# Mutating a nanobody against a PemK-like protein

The target was a PemK-like protein from Parabacteroides, or possibly one domain of it.

Target sequence: MKVHQRDIIEVNYLFPDGTTKPHMAIVVSNDELQETEDFFYIAMISSKNYNPQYTYPLDNEMLTKPLSKKSYVICQLIGGYTERDVVKICSRIKSPAFQEVIEKIKQTIF

Starting nanobody: EVQLVESGGGVVQPGGSLRLSCVASRIIFSLTRMAWYRQTPGNQRDWLATIYTGGAPLYADSVKGRFTVSRDNAKNTVYLQMNSLRPEDTALYYCRDSTNDYWGQGTLVTVSS

The two are predicted to dock like this:
């Protein structure tokens, strides 16, 4: 399933213990990467705000479709996935909020 | 501790205007997403408007064209200009720091003849 930058998706997420299960994520990579290399990067989304210094809080007004729970982009948890890992596309973050997500990722990692 | 202090509420006739202010302290205001909500008794807070760090506004459909959100980073202040007020706009109005999830105490707006 092809995805686009700013999509909020459910992806078969690989956990550190080696298990895989569906989990919410946001597509952070540009669309050209997926077209040329057949993968894309995500940041994990969680309803739990374990480390607030590394999270970006999502409010429903910044989304094309609301999420059922208060959710956070976990800006330190970046991973590479393929179209085959996508379970479904759930929503999309609006551009002004996405720019803030990218800035938070920069502050967290770089 | 973050503090948000709303002001500018009052009594106004239908069709009138009010400008609400929210002064923030102990935050890096230029890096915060700010929002306005309102609440009537017995109901949940309703989102009205958001202003992003870059100044882009977003509005609920119920207030588009009547309300304008703006910010003045030099004064650590967010504003809500409310025009063409209606009796159904009567509520307690809250400022929110949506980045850090802090709320003000609210300012009361009453629209009545």
């Amino acid at each position: 399933m092809k995805v686009h930058q700013r999509d909020i998706i459910e992806v078969n997420y690989l956990f550190p213990d080696g298990t895989t299960k569906p989990h919410m994520a946001i597509v952070v990579s540009n669309d050209e990467l997926q077209e040329t290399e057949d993968f894309f990067y995500i940041a994990m989304i969680s309803s739990k705000n374990y480390n607030p210094q590394y999270t970006y809080p999502l409010d429903n007004e910044m989304l094309t479709k609301p999420l059922s729970k208060k959710s956070y982009v976990i800006c330190q948890l970046i991973g590479g996935y393929t179209e085959r890992d996508v379970v479904k596309i759930c929503s999309r973050i609006k551009s002004p909020a996405f720019q803030e997500v990218i800035e938070k990722i920069k502050q967290t990692i770089f | 501790e973050v503090q948000l202090v709303e002001s500018g509420g009052g009594v106004v006739q239908p069709g009138g205007s009010l400008r609400l202010s929210c002064v923030a302290s102990r935050i890096i205001f230029s890096l915060t997403r700010m929002a306005w909500y309102r609440q009537t008794p017995g109901n949940q807070r309703d989102w009205l408007a958001t202003i992003y760090t870059g100044g882009a506004p977003l509005y609920a459909d119920s207030v588009k064209g009547r309300f304008t959100v703006s910010r003045d980073n030099a004064k650590n202040t967010v504003y809500l200009q409310m025009n063409s007020l209606r009796p159904e706009d009567t509520a307690l109005y809250y400022c929110r720091d949506s980045t850090n999830d802090y709320w003000g105490q609210g300012t009361l707006v009453t629209v009545s003849s």

Numbering runs sequentially along each chain rather than following an antibody scheme, and residues belong to the binder unless marked as the target's. Every structure and outcome here came from computer prediction, with nothing measured in an assay.

In the starting design, R33 of CDR1 hydrogen-bonded to target Y56 and the backbone of target P57, both in a strand, and rested against target M62. It also formed a salt bridge with target D59, in a loop, as did R96 of CDR3. Framework residue W47 and CDR2 residues T50 and L58 gathered around target E61. Further CDR2 residues, Y52, T53 and A56, covered a helical patch made of target P96, A97 and E100.

Each design was built from, and compared with, the best so far, called the reference.

## Y52H

Y52 lay against target P96, A97 and E100. With histidine there, predicted affinity fell sharply, and the binder could not be placed reliably. The smaller, more polar ring probably suited this largely nonpolar patch poorly.

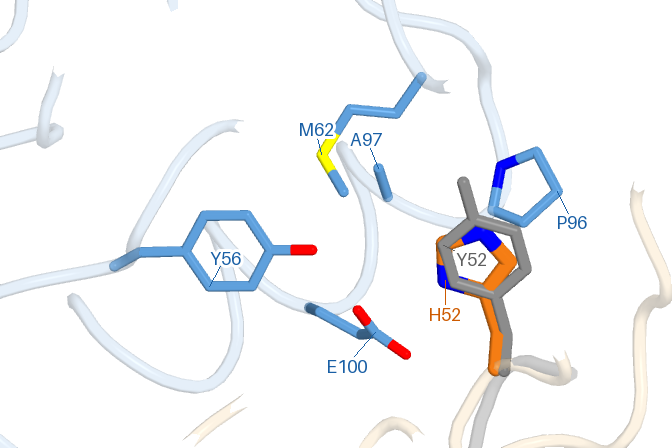
Y52H beside target M62, P96, A97 and E100, with the old side chain gray, the new one orange and target residues blue, as in the other close-ups. Dashes in these pictures mark polar contacts in a single prediction; the text follows the consensus of the predictions, so the two can differ.

## Y52N

The same tyrosine on the helical patch became asparagine. This design was predicted to bind far more weakly, with no dependable pose. A short polar amide presumably could not replace the ring's broad contact surface.

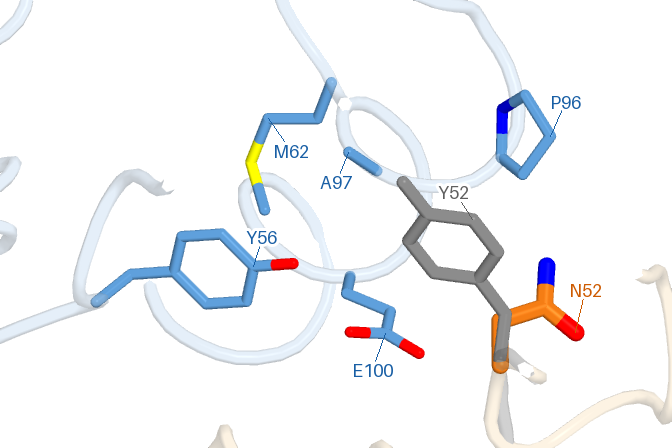
Y52N, laid onto the reference pose, with target P96, A97 and E100.

## T53M, G54A and A56D

In CDR2, T53 touched target E100 and hydrogen-bonded to it through both side chain and backbone. G54 had no steady contact, and A56 touched target P96. Predicted affinity rose, and this design became the reference.

M53 lost the side-chain hydrogen bond but kept the backbone bond and its contact with target E100. D56 still touched target P96, and A54 made no steady contact. These contacts do not explain the gain, and no single mutation can be credited.

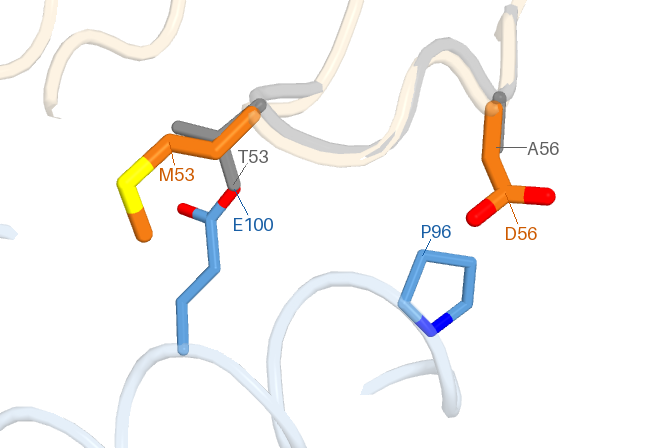
T53M and A56D with target P96 and E100.

## L58R, R96Y and T99F

L58 rested against target E61, R96 paired with target D59 while lying near the like-charged target K70, and T99 of CDR3 grazed target P57. The modelled interface deteriorated severely, leaving no trustworthy pose. Tyrosine cannot form R96's salt bridge, a plausible cost, though either other mutation could have contributed.

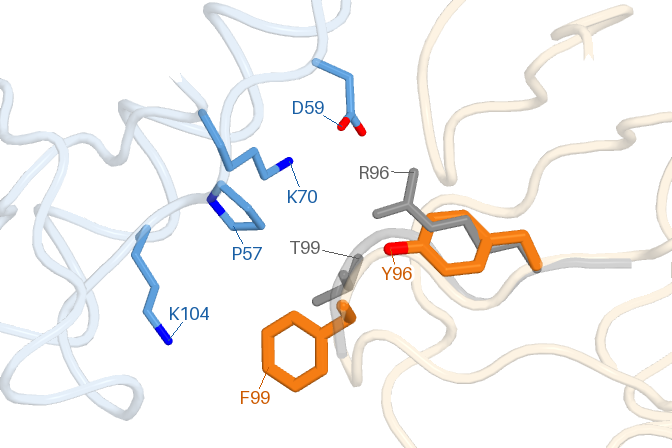
R96Y and T99F, laid onto the reference pose, with target P57, D59 and K70.

## R33K, Y52F and D56E

R33 engaged target Y56, P57, D59 and M62, Y52 covered the helical patch, and D56 touched target P96. Predicted affinity decreased greatly.

K33 retained only the contact with target M62, and T50 lost its hydrogen bond to target E61, while F52 and E56 kept their predecessors' contacts. The lost polar bonds were the likeliest cause. Lysine keeps the positive charge but lacks arginine's flat guanidinium group, which can bond to several partners at once.

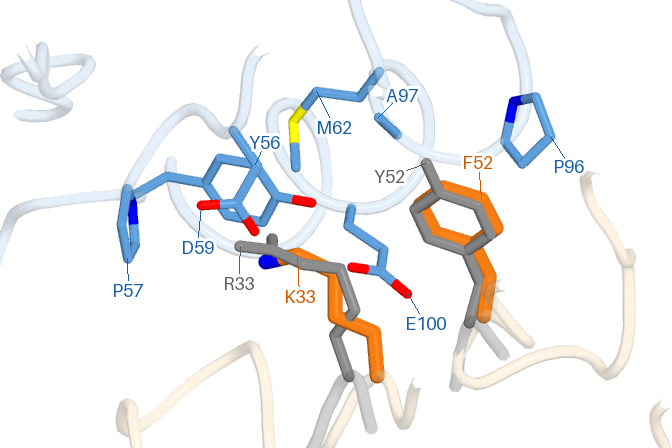
R33K and Y52F with target Y56, P57, D59, M62 and P96.

## Y52H and L58D

Y52 sat over target P96, A97 and E100, and L58 against target E61. Predicted affinity dropped steeply, and the pose became uncertain. Y52H had already been very costly alone, so any repulsion between D58 and target E61 could not be judged separately.

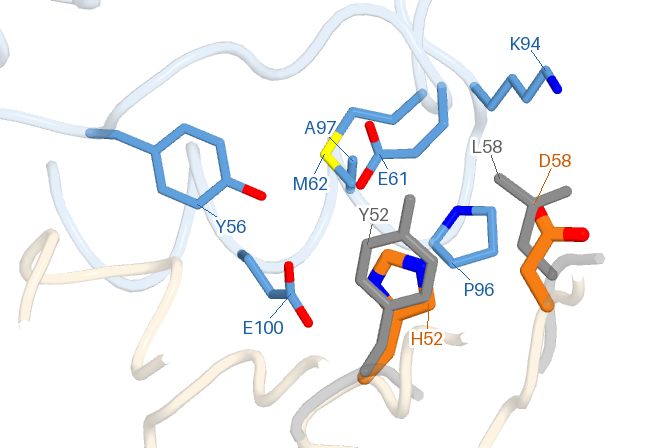
Y52H and L58D with target E61, P96, A97 and E100.

## T50K and Y52V

T50 hydrogen-bonded to target E61, and Y52 lay on the helical patch. The design was predicted to bind much more weakly and had no reliable placement. Lysine might have paired with the glutamate, but it may have been too long for the space, while valine probably left the patch underfilled.

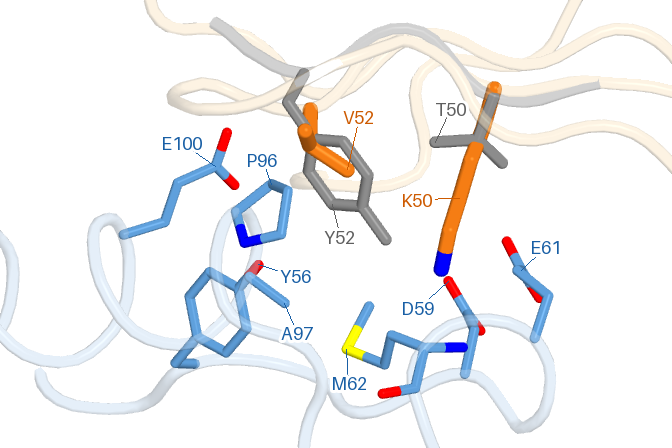
T50K and Y52V, laid onto the reference pose, with target E61, P96, A97 and E100.

## Y52G, L58V and R96I

These mutations replaced the ring over target P96, the leucine against target E61 and an arginine paired with target D59. Predicted affinity fell a long way, and no convincing pose emerged. Removing a ring and a salt bridge together probably took away too much support.

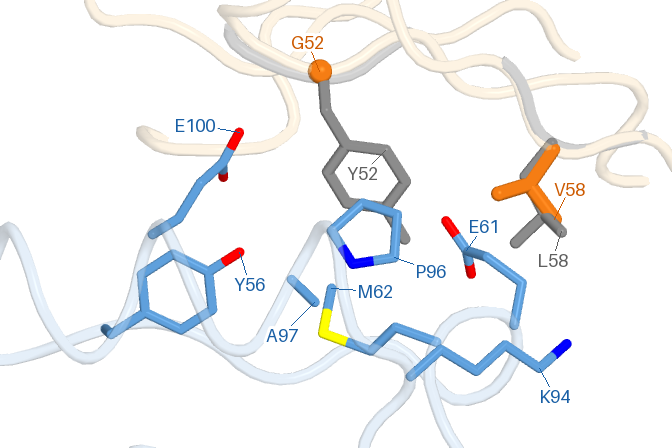
Y52G and L58V, laid onto the reference pose, with target E61, P96, A97 and E100.

## Y52F

This mutation removed only the hydroxyl from the ring touching target P96, A97 and E100. The modelled interface improved, making this design the reference.

F52 kept those contacts and also reached target M62, while R33 now lay near the like-charged target K70. Without the hydroxyl, the ring probably settled more snugly against the nonpolar methionine. This also suggested that R33K or D56E, rather than Y52F, had caused the loss when they were combined.

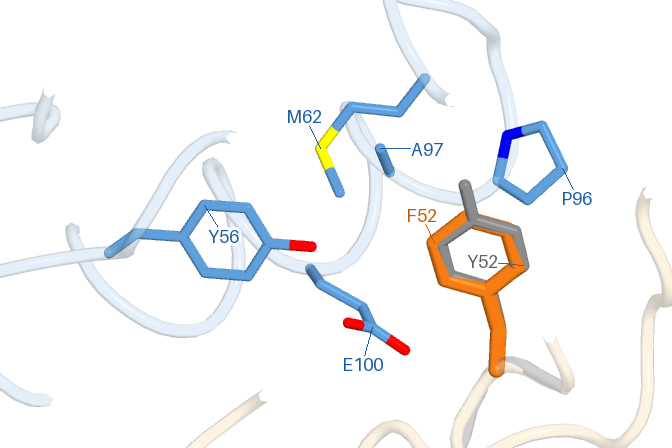
Y52F with target M62, P96, A97 and E100.

## F52V and M53F

F52 spanned target M62 and the helical patch, and M53 held target E100 through contact and a backbone hydrogen bond. Predicted affinity decreased sharply, with no credible pose. A ring at the neighbouring position apparently could not substitute for F52, and may have caused crowding of its own.

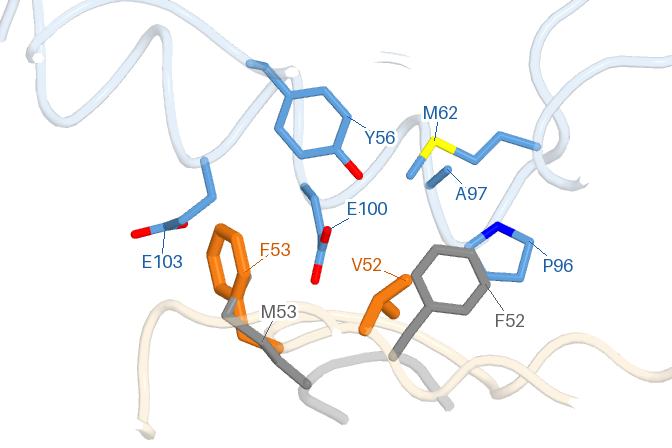
F52V and M53F with target M62, P96, A97 and E100.

## F52L

Leucine replaced the ring that touched target M62, P96, A97 and E100. The design was predicted to bind more weakly.

L52 held the helical patch but no longer reached target M62. L58 picked up that methionine while losing a contact it had made with target K94 in the reference. Leucine's nonpolar character probably preserved the pose, though it covered less than phenylalanine.

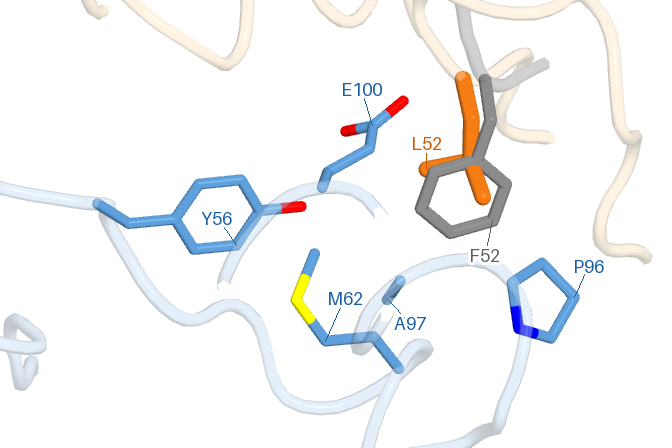
F52L with target M62, P96, A97 and E100.

## R33E, T50P and S98T

R33 bonded to target Y56, P57 and D59, T50 bonded to target E61, and S98 of CDR3 brushed target P57 and D59. The modelled interface deteriorated drastically, and the binder's position was unresolved. Charge reversal beside target D59 was a likely cause, although proline also removed T50's hydroxyl and could have distorted the backbone.

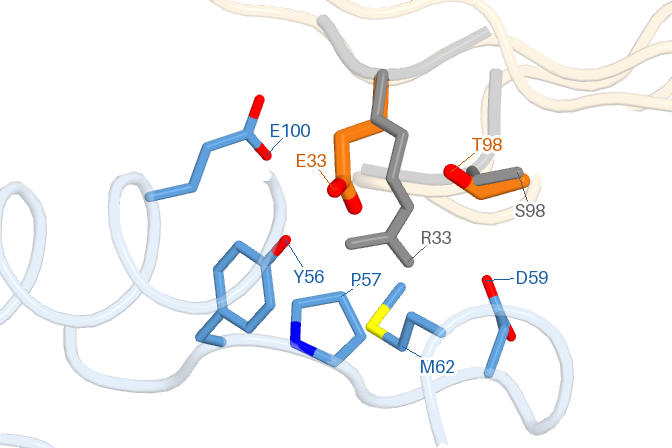
R33E and S98T, laid onto the reference pose, with target Y56, P57 and D59.

## M53I, D56E and S98T

M53 contacted target E100, D56 touched target P96, and S98 lightly met target P57 and D59. Predicted affinity fell.

Each replacement kept those contacts, but T50 lost its hydrogen bond to target E61. That bond had also vanished in the earlier design containing D56E, so the longer acid may have disturbed it, though D56E was never tested alone.

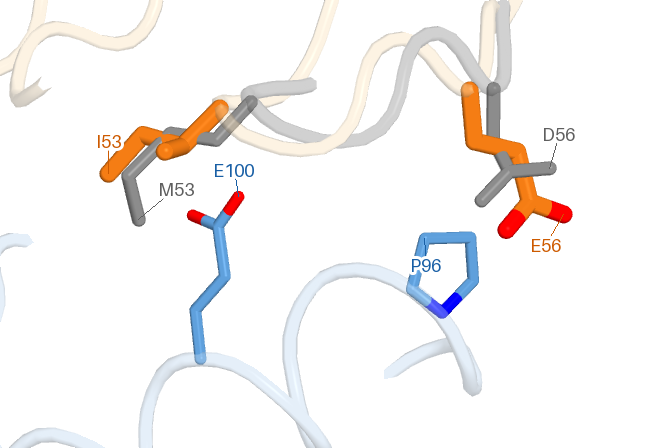
M53I and D56E with target P96 and E100.

## F52E and M53R

F52 covered target M62 and the helical patch, with M53 alongside against target E100. This design was predicted to bind far more weakly and lacked a dependable pose. Glutamate would bring negative charge onto a nonpolar surface beside target E100, a likely penalty that arginine apparently could not offset.

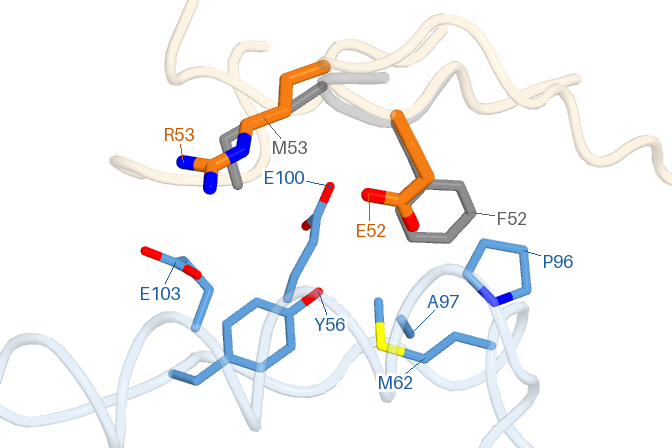
F52E and M53R, laid onto the reference pose, with target M62, P96, A97 and E100.

## R33G, F52Y and L58I

R33 bonded to target Y56, P57 and D59, F52 reached from the helical patch to target M62, and L58 touched target E61 and K94. Predicted affinity decreased steeply.

The binder shifted, and G33 made only a backbone hydrogen bond to target E100. Y52 lost target M62, and I58 lost target K94. New contacts, from L31 to target E103, M53 to target Q99 and T99 to target Y56, did not compensate. Losing the arginine probably released the original pose.

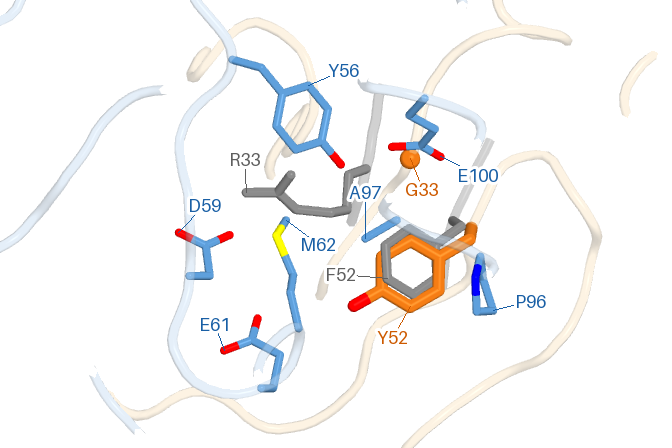
R33G and F52Y with target Y56, D59, M62, P96 and E100.

## L31N and P57T

Neither L31 in CDR1 nor P57 in CDR2 made steady contact with the target. Predicted affinity increased, and this design became the reference.

N31 and T57 made no steady contact either, so the contacts offer no explanation. A change in loop shape is possible, but the two mutations were not tested separately.

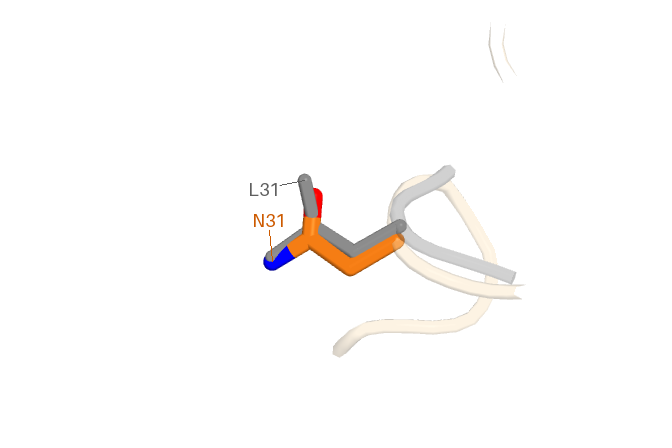
L31N, with no target residue close enough to be drawn.

## T50D, F52Y and L58F

T50 hydrogen-bonded to target E61, F52 covered target M62 and the helical patch, and L58 touched target E61 and K94. Predicted affinity fell heavily, with no reliable pose. Aspartate probably repelled target E61, while the restored hydroxyl and bulky F58 may have added to the loss.

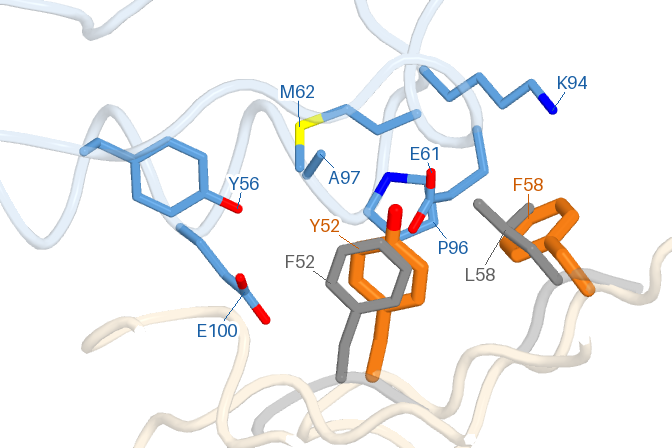
F52Y and L58F, laid onto the reference pose, with target E61, M62, K94 and P96.

## The final design

The best design carried L31N, Y52F, T53M, G54A, A56D and P57T. It was predicted to bind far more tightly than the start, with a confidently modelled interface in which W47 also hydrogen-bonded to target E61.

Final sequence: EVQLVESGGGVVQPGGSLRLSCVASRIIFSNTRMAWYRQTPGNQRDWLATIFMAGDTLYADSVKGRFTVSRDNAKNTVYLQMNSLRPEDTALYYCRDSTNDYWGQGTLVTVSS

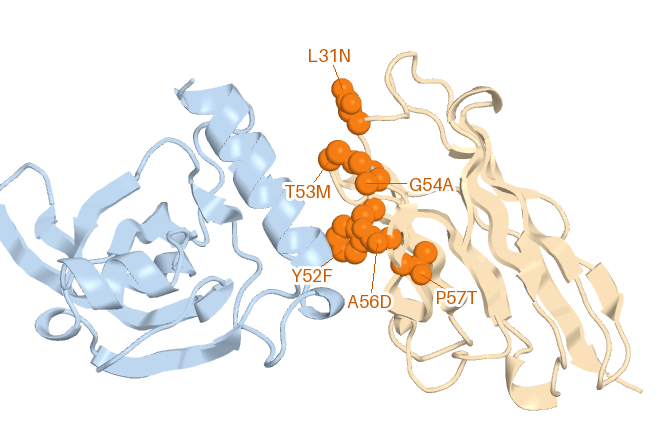
The final complex, with the target pale blue, the binder pale orange and side chains that differ from the start shown as orange spheres.

## What this target wants

The clearest preference in the predictions was for a large, nonpolar ring at binder position 52, covering target M62, P96, A97 and E100. Phenylalanine outperformed tyrosine and leucine, while histidine and asparagine were very costly.

The predictions also favored R33 and R96 facing target D59, and W47, T50 and L58 around target E61. W47 was never varied and the others changed only in combinations, so their individual importance is less certain. M53, with its backbone bond to target E100, and D56 against target P96 belonged to a favorable group of mutations, as did N31 and T57 outside the contact surface.

The modelled results argue against small or strongly polar side chains at binder position 52, against replacing either arginine, even with lysine at 33, and against placing acids near target D59, E61 or E100.